# Designing a minibinder against an actinomycete substrate-binding domain

The target is a substrate-binding domain-containing protein from Actinomycetes.

Target sequence: MSAAHFGGARAVTAHLTALGHRRIGVVGGPHNWLAGQARLAGHTSALADVGVLADPALVRSAEPTAELGHRAAAELLDLPDRPTALVCFNDKAAVGALAAATERGLRVPADLSVTGFDDIDLASATTPRLTTVRQPLQEMGRIAVGLLVRLLDQHQLEALHIELATELVVRESTGPVPA

Starting binder: MSEEEIMKLRVIKAAKRVVKFLAKEFADRFGSEEAFIEEFLSKRGQKILKAYFEEEGLGKYFNEELIEELKELL

This is the structural model for those sequences.
């Protein structure tokens, strides 16, 4: 489980550093969530690959709703030397970040890159559409129906030890670091 | 009750148990159990689940009643 969170977040940040971004803000989830810890570690690892040390001043932690994502993004964008990109815990938080950018006259991706995570239906309905990480819903659905059939055959549910891969989905919310 | 109605109720009960189980297993991946359930029962999630229900011969039980029952877990 945590390897997919780490790998997905690493891929997002590596995508941004390949586009020239270095000062990247994090609209993160709560510190006590294992997914949040793993995603922050993946982000930090990708920064290290291009010689950038993680800066705690660029990290905010909150429940990953659109409202709280908006607040966290606003704080990061109001910094004197604002980040050129925001990596958000999930697509809902990223919607809040898009709103914060719009309120400040920042164009996504021309002035600010924004990424989400999950690839929920909302990620393809935003303007611009979100670069995000697709969760393996296909495999989760297969597992779910397999467990359903087992219960109908009066078997017990089993612990899951399957490593589920994520996929980076590049859309229009990311672009080259602004000049 | 008919055999079909009994089977429908069994599928609903089993499906609720599966969703509760997976919500606990995947909560940290999505941020919470509720966030998992919302995504799992999204339009995309339902399309995926429908395909697997049909593959197992359970397609007649994948309907709005099942989805409404599962959404009660939110």
């Amino acid at each position: 489980m945590s390897a997919a969170h780490f790998g997905g977040a690493r891929a997002v940040t590596a995508h941004l550093t390949a586009l020239g971004h270095r000062r990247i803000g994090v609209v993160g989830g709560p510190h006590n969530w294992l997914a949040g810890q793993a995603r922050l570690a993946g982000h930090t690892s990708a920064l290290a690959d291009v010689g950038v040390l993680a800066d705690p001043a660029l990290v905010r932690s909150a429940e990953p709703t659109a409202e709280l994502g908006h607040r966290a993004a606003a704080e990061l964008l109001d910094l004197p030397d604002r980040p050129t990109a925001l990596v958000c815990f999930n697509d809902k938080a990223a919607v809040g970040a898009l709103a914060a950018a719009t309120e400040r006259g920042l164009r996504v991706p021309a002035d600010l890159s924004v990424t989400g995570f999950d690839d929920i239906d909302l990620a393809s309905a935003t303007t611009p559409r979100l670069t995000t990480v697709r969760q393996p819903l296909q495999e989760m659905g297969r597992i779910a129906v397999g467990l359903l059939v087992r219960l109908l055959d009066q078997h017990q549910l089993e612990a899951l030890h399957i490593e589920l891969a994520t996929e980076l989905v590049v859309r229009e919310s990311t672009g080259p670091v602004p000049a | 009750m008919s055999e079909e109605e009994i089977m429908k109720l069994r599928v609903i009960k089993a499906a609720k148990r599966v969703v509760k189980f997976l919500a606990k297993e995947f909560a940290d991946r999505f941020g919470s159990e509720e966030a998992f359930i919302e995504e799992f029962l999204s339009k995309r999630g339902q399309k995926i689940l429908k395909a697997y229900f049909e593959e197992e011969g359970l397609g007649k039980y994948f309907n709005e009643e099942l989805i409404e029952e599962l959404k009660e877990l939110l």

Both the structures and the effects on binding described here are computed, taken from a structure prediction model's view of the interface, and none has been measured.

## The end of helix 1 and the loop after it

The starting design is the first best design so far. Its R29, near the end of helix 1, packs on the target's H5, Q135, P136 and M140 and hydrogen-bonds to Q135 and the backbone of L164. F40, in helix 2, packs on the target's M140, G141 and A144. What's the likely effect of R29H and F40N together?

Likely no real change, so neither is kept. H29 loses its side-chain hydrogen bonds but still packs on the target's L164, while N40 makes only slight contact. The binder's L22 and F30 pick up some packing on the target, which may offset the losses.

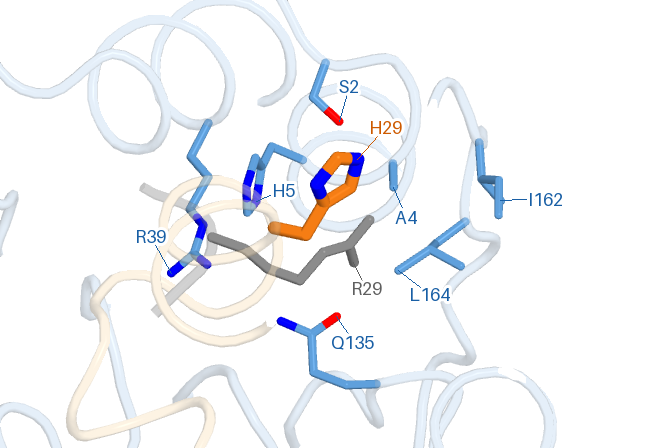
R29H, with the old side chain in gray, the new one in orange and the target's S2, A4, H5, R39, Q135, I162 and L164 in blue. Throughout, dashed lines are the polar contacts of just the one model drawn; the text follows the consensus of the predictions, so the two can differ.

F30, the last residue of helix 1 before the loop, packs on the target's Q135 and M140. L49, in helix 3, only grazes the target's G141, A144 and V145. In terms of binding, is the variant with F30L and L49H an improvement or a regression over the best design so far?

A regression, by prediction, and the best design so far stands. L30 has no lasting contact with the target, and H49 touches it as lightly as L49 did. Leucine is smaller than phenylalanine and may not fill the space, though the two replacements aren't separated here.

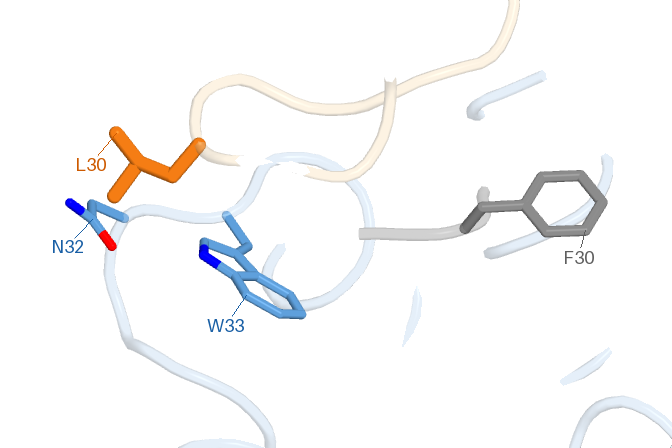
F30L, with the old binder laid onto the new pose and the target's N32 and W33 drawn.

G31 sits in the loop just after helix 1 and has no side chain to offer, so it only brushes the target's W33. If G31V were the only difference from the best design so far, would predicted binding remain the same?

No, it would increase, and V31 is carried forward. It packs on the target's W33 and F89. A small greasy side chain beside two aromatic rings probably buries surface that glycine leaves open.

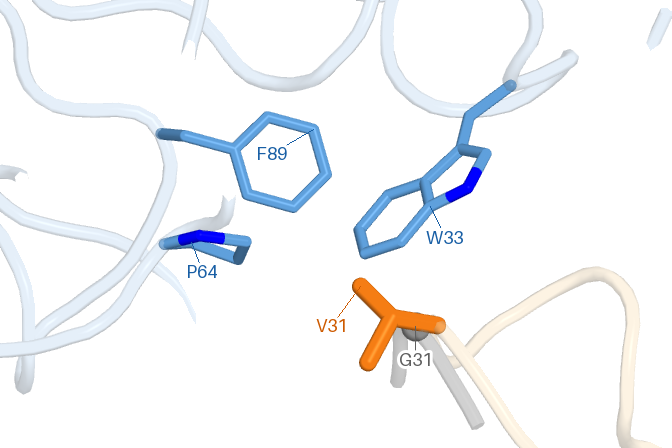
G31V beside the target's W33, P64 and F89.

## Along helix 1

E25, one turn before R29, packs on the target's L160. What's the likely effect of E25H?

Likely no real change, and E25 stays. H25 packs on the same leucine, so the contact is much the same with or without the negative charge.

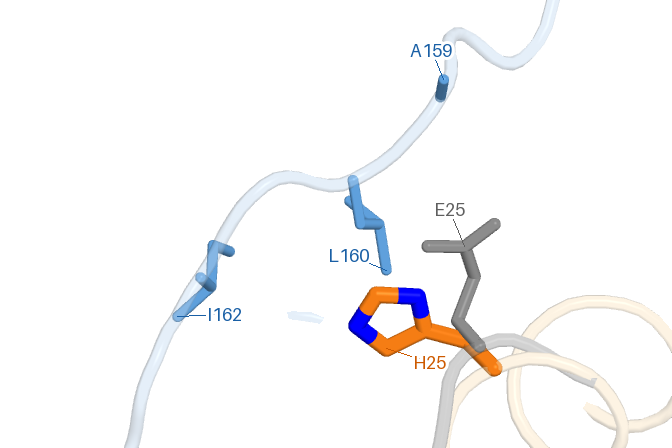
E25H near the target's A159, L160 and I162.

R10, near the start of helix 1, packs on the target's L152 and hydrogen-bonds to its backbone. In terms of binding, is the R10L variant an improvement or a regression over the best design so far?

A regression, the model predicts, so R10 stays. L10 has only a faint contact with L152 and can't form a side-chain hydrogen bond. The likely problem is the loss of a polar group at this spot.

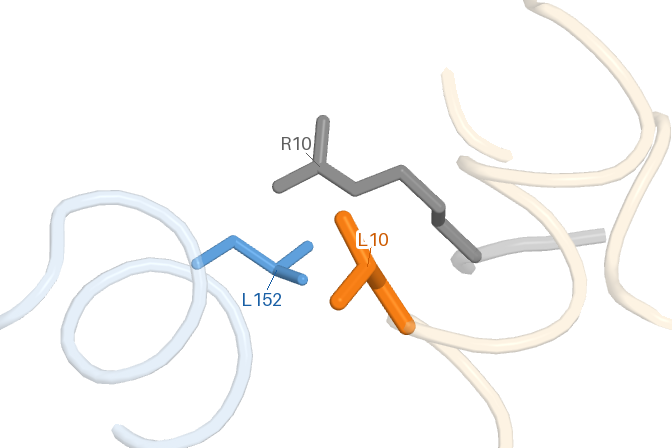
R10L and the target's L152.

F30 still packs on the target's Q135 and M140. If F30H were the only difference from the best design so far, would predicted binding remain the same?

No, it would decrease, and F30 is retained. H30 finds no lasting contact, and nearby E25, D28 and R29 each lose a contact with the target. Histidine is also aromatic, but it is more polar, which probably suits this greasy contact less well.

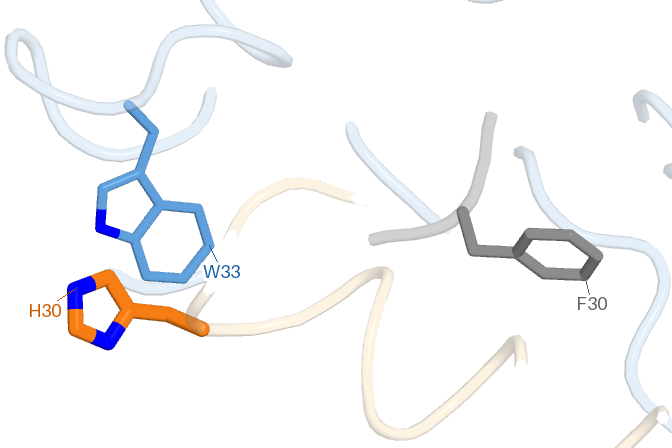
F30H, with the old binder laid onto the new pose and the target's W33 drawn.

Asparagine is another possibility at this position, smaller than phenylalanine and fully polar. What's the likely effect of F30N?

Likely a loss in binding, so F30 remains. N30 packs on the target's W33 instead of Q135 and M140, and the same three neighbors lose contacts. A small polar side chain is probably a poor stand-in for a large greasy one.

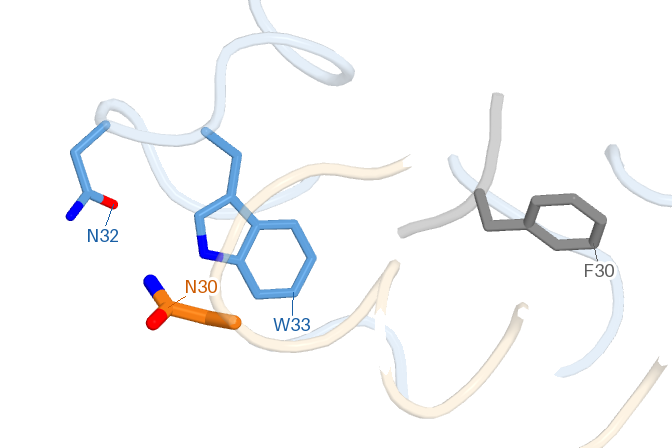
F30N, with the old binder laid onto the new pose and the target's N32 and W33 drawn.

V11 packs on the target's L152, and R17, farther along the helix, packs on L151. In terms of binding, is the variant with V11Y and R17K an improvement or a regression over the best design so far?

Neither; it is predicted to perform on par, and both replacements are dropped. Y11 and K17 keep the contacts of the residues they replace. A14 gains packing on L152 while M7 and L58 lose theirs, a trade that may explain the lack of change.

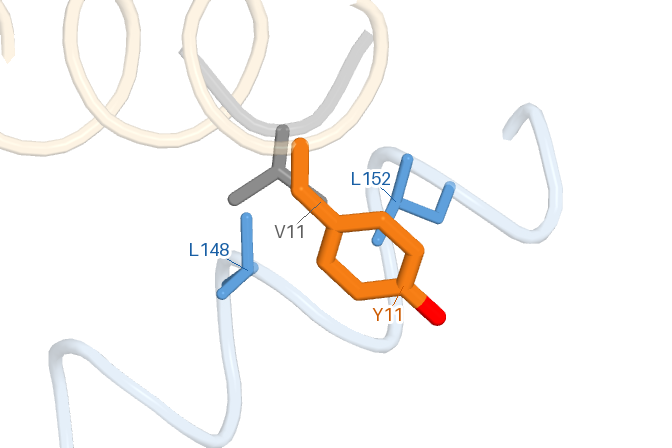
V11Y near the target's L148 and L152.

Now E25 and R29 change together. E25 packs on the target's L160. In the best design so far, R29 packs on L164, and it hydrogen-bonds to the backbone of L164 and, through its own backbone, to Q135. If E25R and R29W were the only differences, would predicted binding remain the same?

No, it would decrease, and neither is kept. W29 packs on six target residues, including H5, P136 and M140, but R25 has no lasting contact and F21 loses its hold on E158 and L160. More contact at position 29 doesn't make up for the rest, and the pair can't show which replacement does the harm.

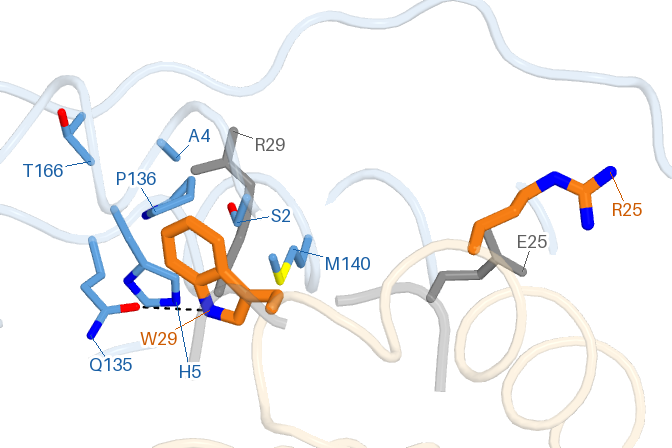
R29W and E25R, with the target's S2, A4, H5, Q135, P136, M140 and T166.

R29 also has a replacement that is polar but uncharged. What's the likely effect of R29Q?

Likely a gain in binding, and Q29 is carried forward. It keeps both hydrogen bonds, to Q135 and to the backbone of L164, and packs on the target's A4. Glutamine probably does the same polar work without a charge to bury. In helix 3, K43 and R44 also gain contacts with the target's D121.

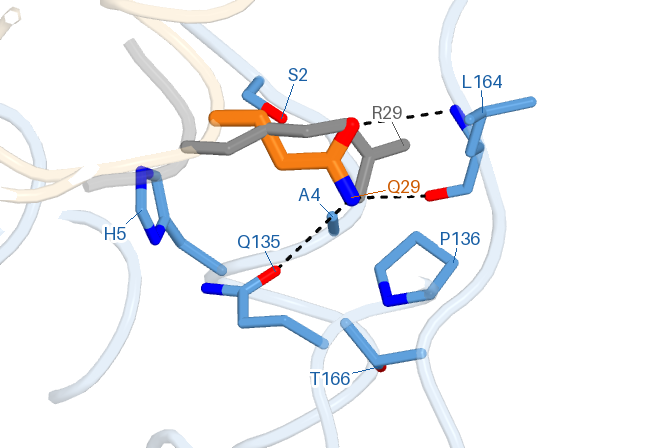
R29Q with the target's S2, A4, H5, Q135, P136, L164 and T166.

## Helix 2 and the target's acidic loop

E39, in helix 2, packs on the target's I120 and L137. In terms of binding, is the E39D variant an improvement or a regression over the best design so far?

A regression, by prediction, so E39 stays. D39 still packs on L137 but no longer on I120, and the salt bridge between the binder's E38 and the target's K92 disappears. Aspartate has the same charge on a shorter side chain, so reach is the likely shortfall.

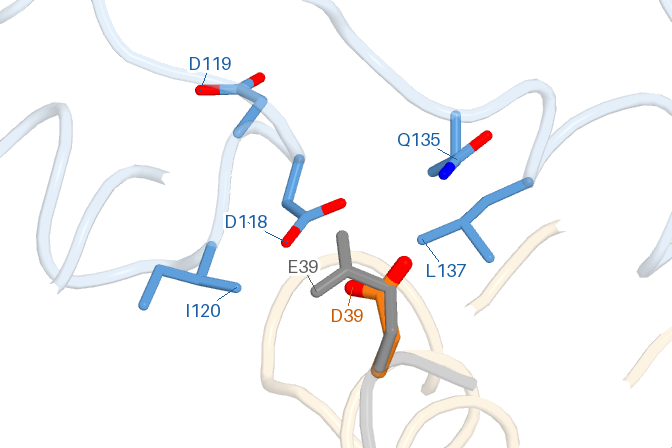
E39D facing the target's D118, D119, I120, Q135 and L137.

The next variant pairs E39Q with E25H. E39 has the contacts just described, while E25 packs on the target's A159 and L160 and hydrogen-bonds to the backbone of L160. If these were the only differences from the best design so far, would predicted binding remain the same?

No, it would increase, and both H25 and Q39 are carried forward. Q39 keeps its packing and adds hydrogen bonds to the backbone of the target's D118 and D119. H25 now hydrogen-bonds to the backbone of I162. Removing a negative charge next to two aspartates is a plausible reason. E25H alone made no real difference in an earlier background, which points toward E39Q without proving it.

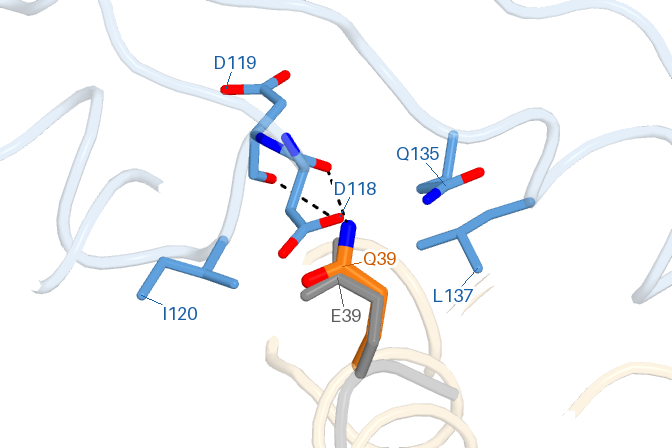
E39Q with the target's D118, D119, I120, Q135 and L137.

## The greasy face of helix 1 and the start of helix 3

V18, midway along helix 1, packs on the target's A144, L147 and L148. What's the likely effect of V18I?

Likely no real change, and V18 stays. I18 also reaches L151 and L157, but the binder's L22 loses its packing on L147. The extra bulk may simply take over a neighbor's contact.

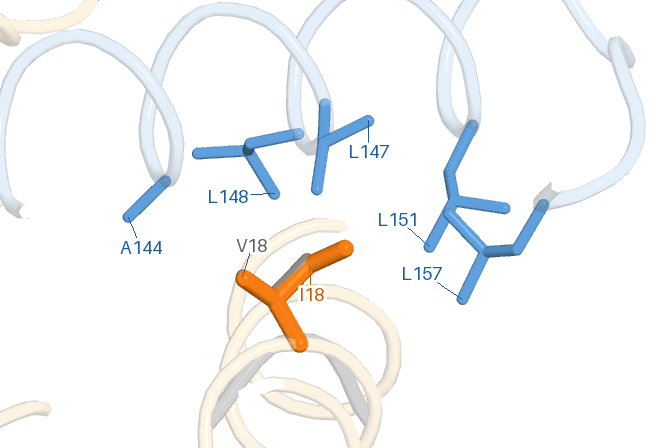
V18I among the target's A144, L147, L148, L151 and L157.

S42 sits in the short loop leading into helix 3 and only skims the target's D121 and L137. In terms of binding, is the S42P variant an improvement or a regression over the best design so far?

A large regression, the model predicts, so S42 stays. P42 itself touches the target about as little as serine did, yet H25 and Q29 lose hydrogen bonds far away in helix 1. Proline is rigid, so it may disturb how the helices sit together.

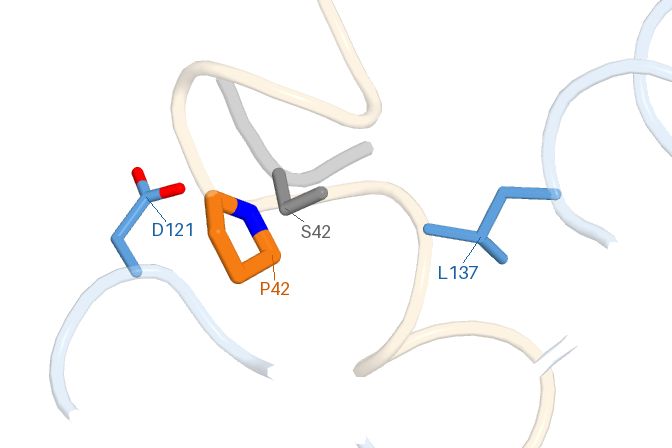
S42P near the target's D121 and L137.

F21, in helix 1, packs on the target's L147, L157 and L160. R44, in helix 3, packs on R134 despite their like charges and makes a backbone hydrogen bond to D121. If F21L and R44V were the only differences, would predicted binding remain the same?

No, it would decrease sharply, and both original residues stay. L21 loses L147, and V44 barely reaches D121. The salt bridge from E38 to the target's K92 is also lost. The smaller side chains probably leave contacts unfilled, but the pair doesn't show which matters more.

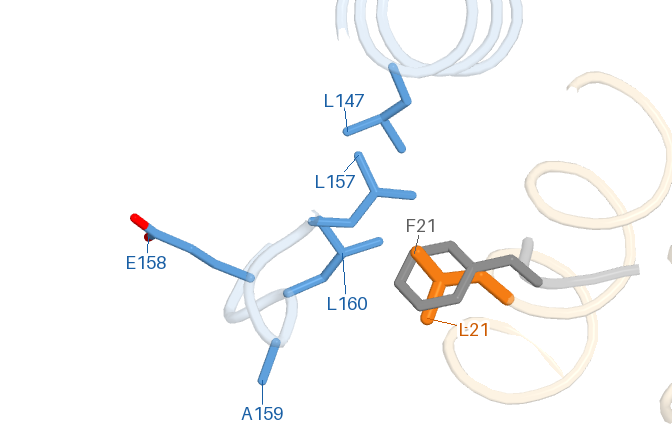
F21L with the target's L147, L157, E158, A159 and L160.

## The two ends and the middle

At the start of helix 1, R10 now packs on the target's L152 without a hydrogen bond. What's the likely effect of R10Q?

Likely no real change, so R10 is kept. Q10 touches L152 only lightly, as L10 did, but glutamine remains polar, which may be why it is tolerated better than leucine.

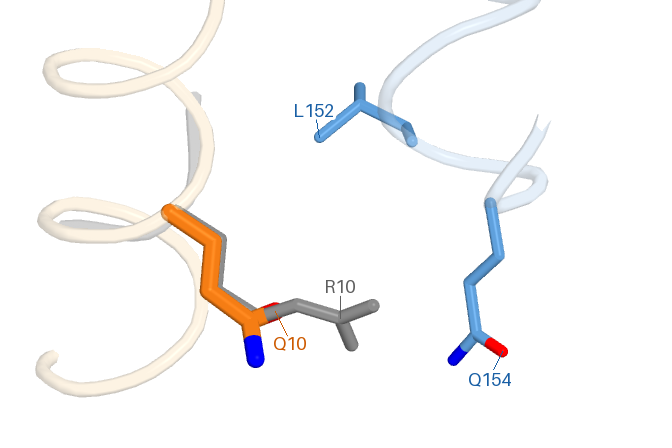
R10Q with the target's L152 and Q154.

Q29 packs on the target's A4 and hydrogen-bonds to Q135 and the backbone of L164. Y52, in helix 3, hydrogen-bonds to the target's Q138 and packs on Q138, G141, R142 and V145. In terms of binding, is the variant with Q29G and Y52F an improvement or a regression over the best design so far?

A large regression, by prediction, and neither is adopted. G29 has no lasting contact, while F52 keeps all of tyrosine's packing but not its hydrogen bond. Both replacements remove polar groups that were in use, and their shares of the loss can't be told apart.

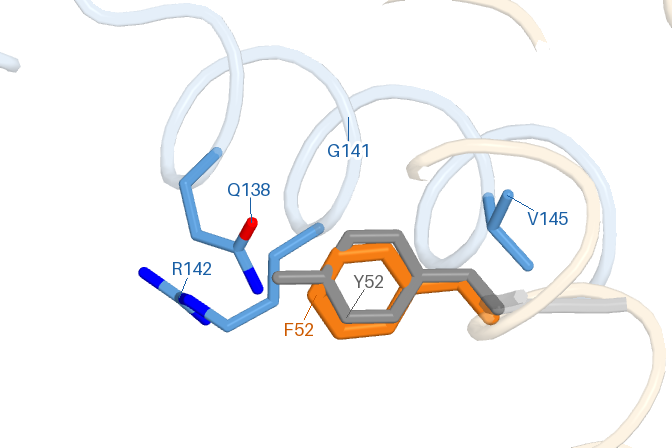
Y52F with the target's Q138, G141, R142 and V145.

L22, in the middle of helix 1, packs on the target's A144 and L147. If L22Y were the only difference from the best design so far, would predicted binding remain the same?

No, it would decrease sharply, so L22 stays. This is surprising from the contacts alone, because Y22 packs on five target residues and hydrogen-bonds to the backbone of M140 and A144. Tyrosine may be too bulky for this spot, and F40 does lose its packing on G141.

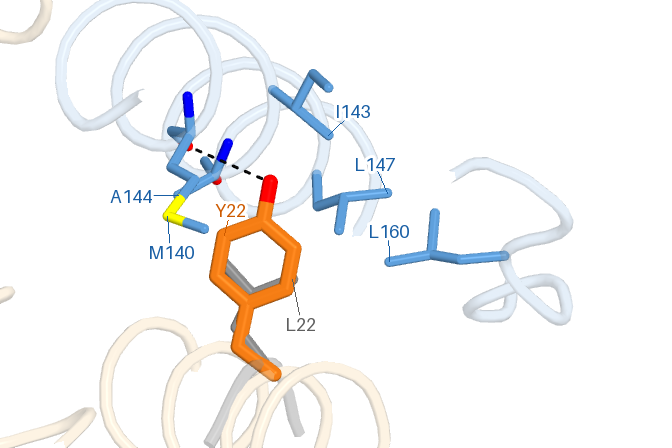
L22Y among the target's M140, I143, A144, L147 and L160.

## The final design

The overall best design carries four replacements, E25H, R29Q, G31V and E39Q, and is predicted to bind far better than the start.

Final binder: MSEEEIMKLRVIKAAKRVVKFLAKHFADQFVSEEAFIEQFLSKRGQKILKAYFEEEGLGKYFNEELIEELKELL

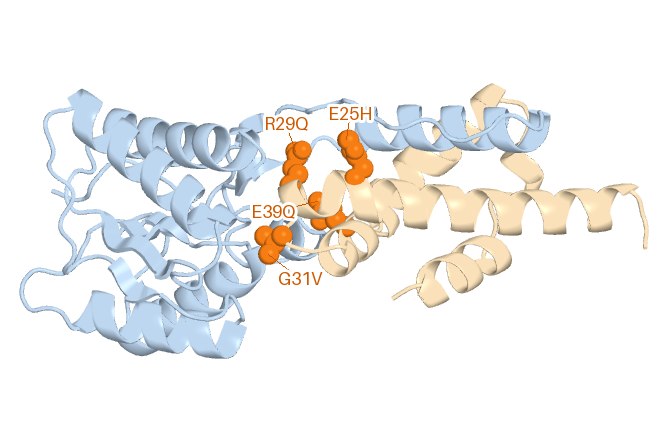
The whole final complex, with the target in pale blue, the binder in pale orange and the side chains that differ from the start as orange spheres.

## What this target wants from a binder

The predictions favor a greasy stripe along helix 1, facing the target's leucines and M140. Position 30 needs phenylalanine, since leucine, histidine and asparagine all fare worse, although leucine was tried only alongside L49H. Position 22 favors leucine over the bulkier tyrosine, while position 18 accepts valine or isoleucine. F21 is probably best left large, but it was tested only together with R44.

Around that stripe, the predictions favor polar side chains that match the target's backbone. Glutamine is the best choice seen at position 29, where tryptophan and glycine both came out worse in paired variants. Position 39 appears to want a side chain that is long and uncharged, facing the target's D118 and D119. Position 10 tolerates arginine or glutamine but not leucine, and position 25 accepts glutamate or histidine. Y52 is worth keeping for its hydrogen bond to Q138, though its own share is untested.

In the loops, valine at position 31 makes use of the target's W33 and F89, and proline at position 42 is best avoided. Extra contacts alone are a poor guide: tryptophan at 29 and tyrosine at 22 both gained them in variants predicted to bind worse.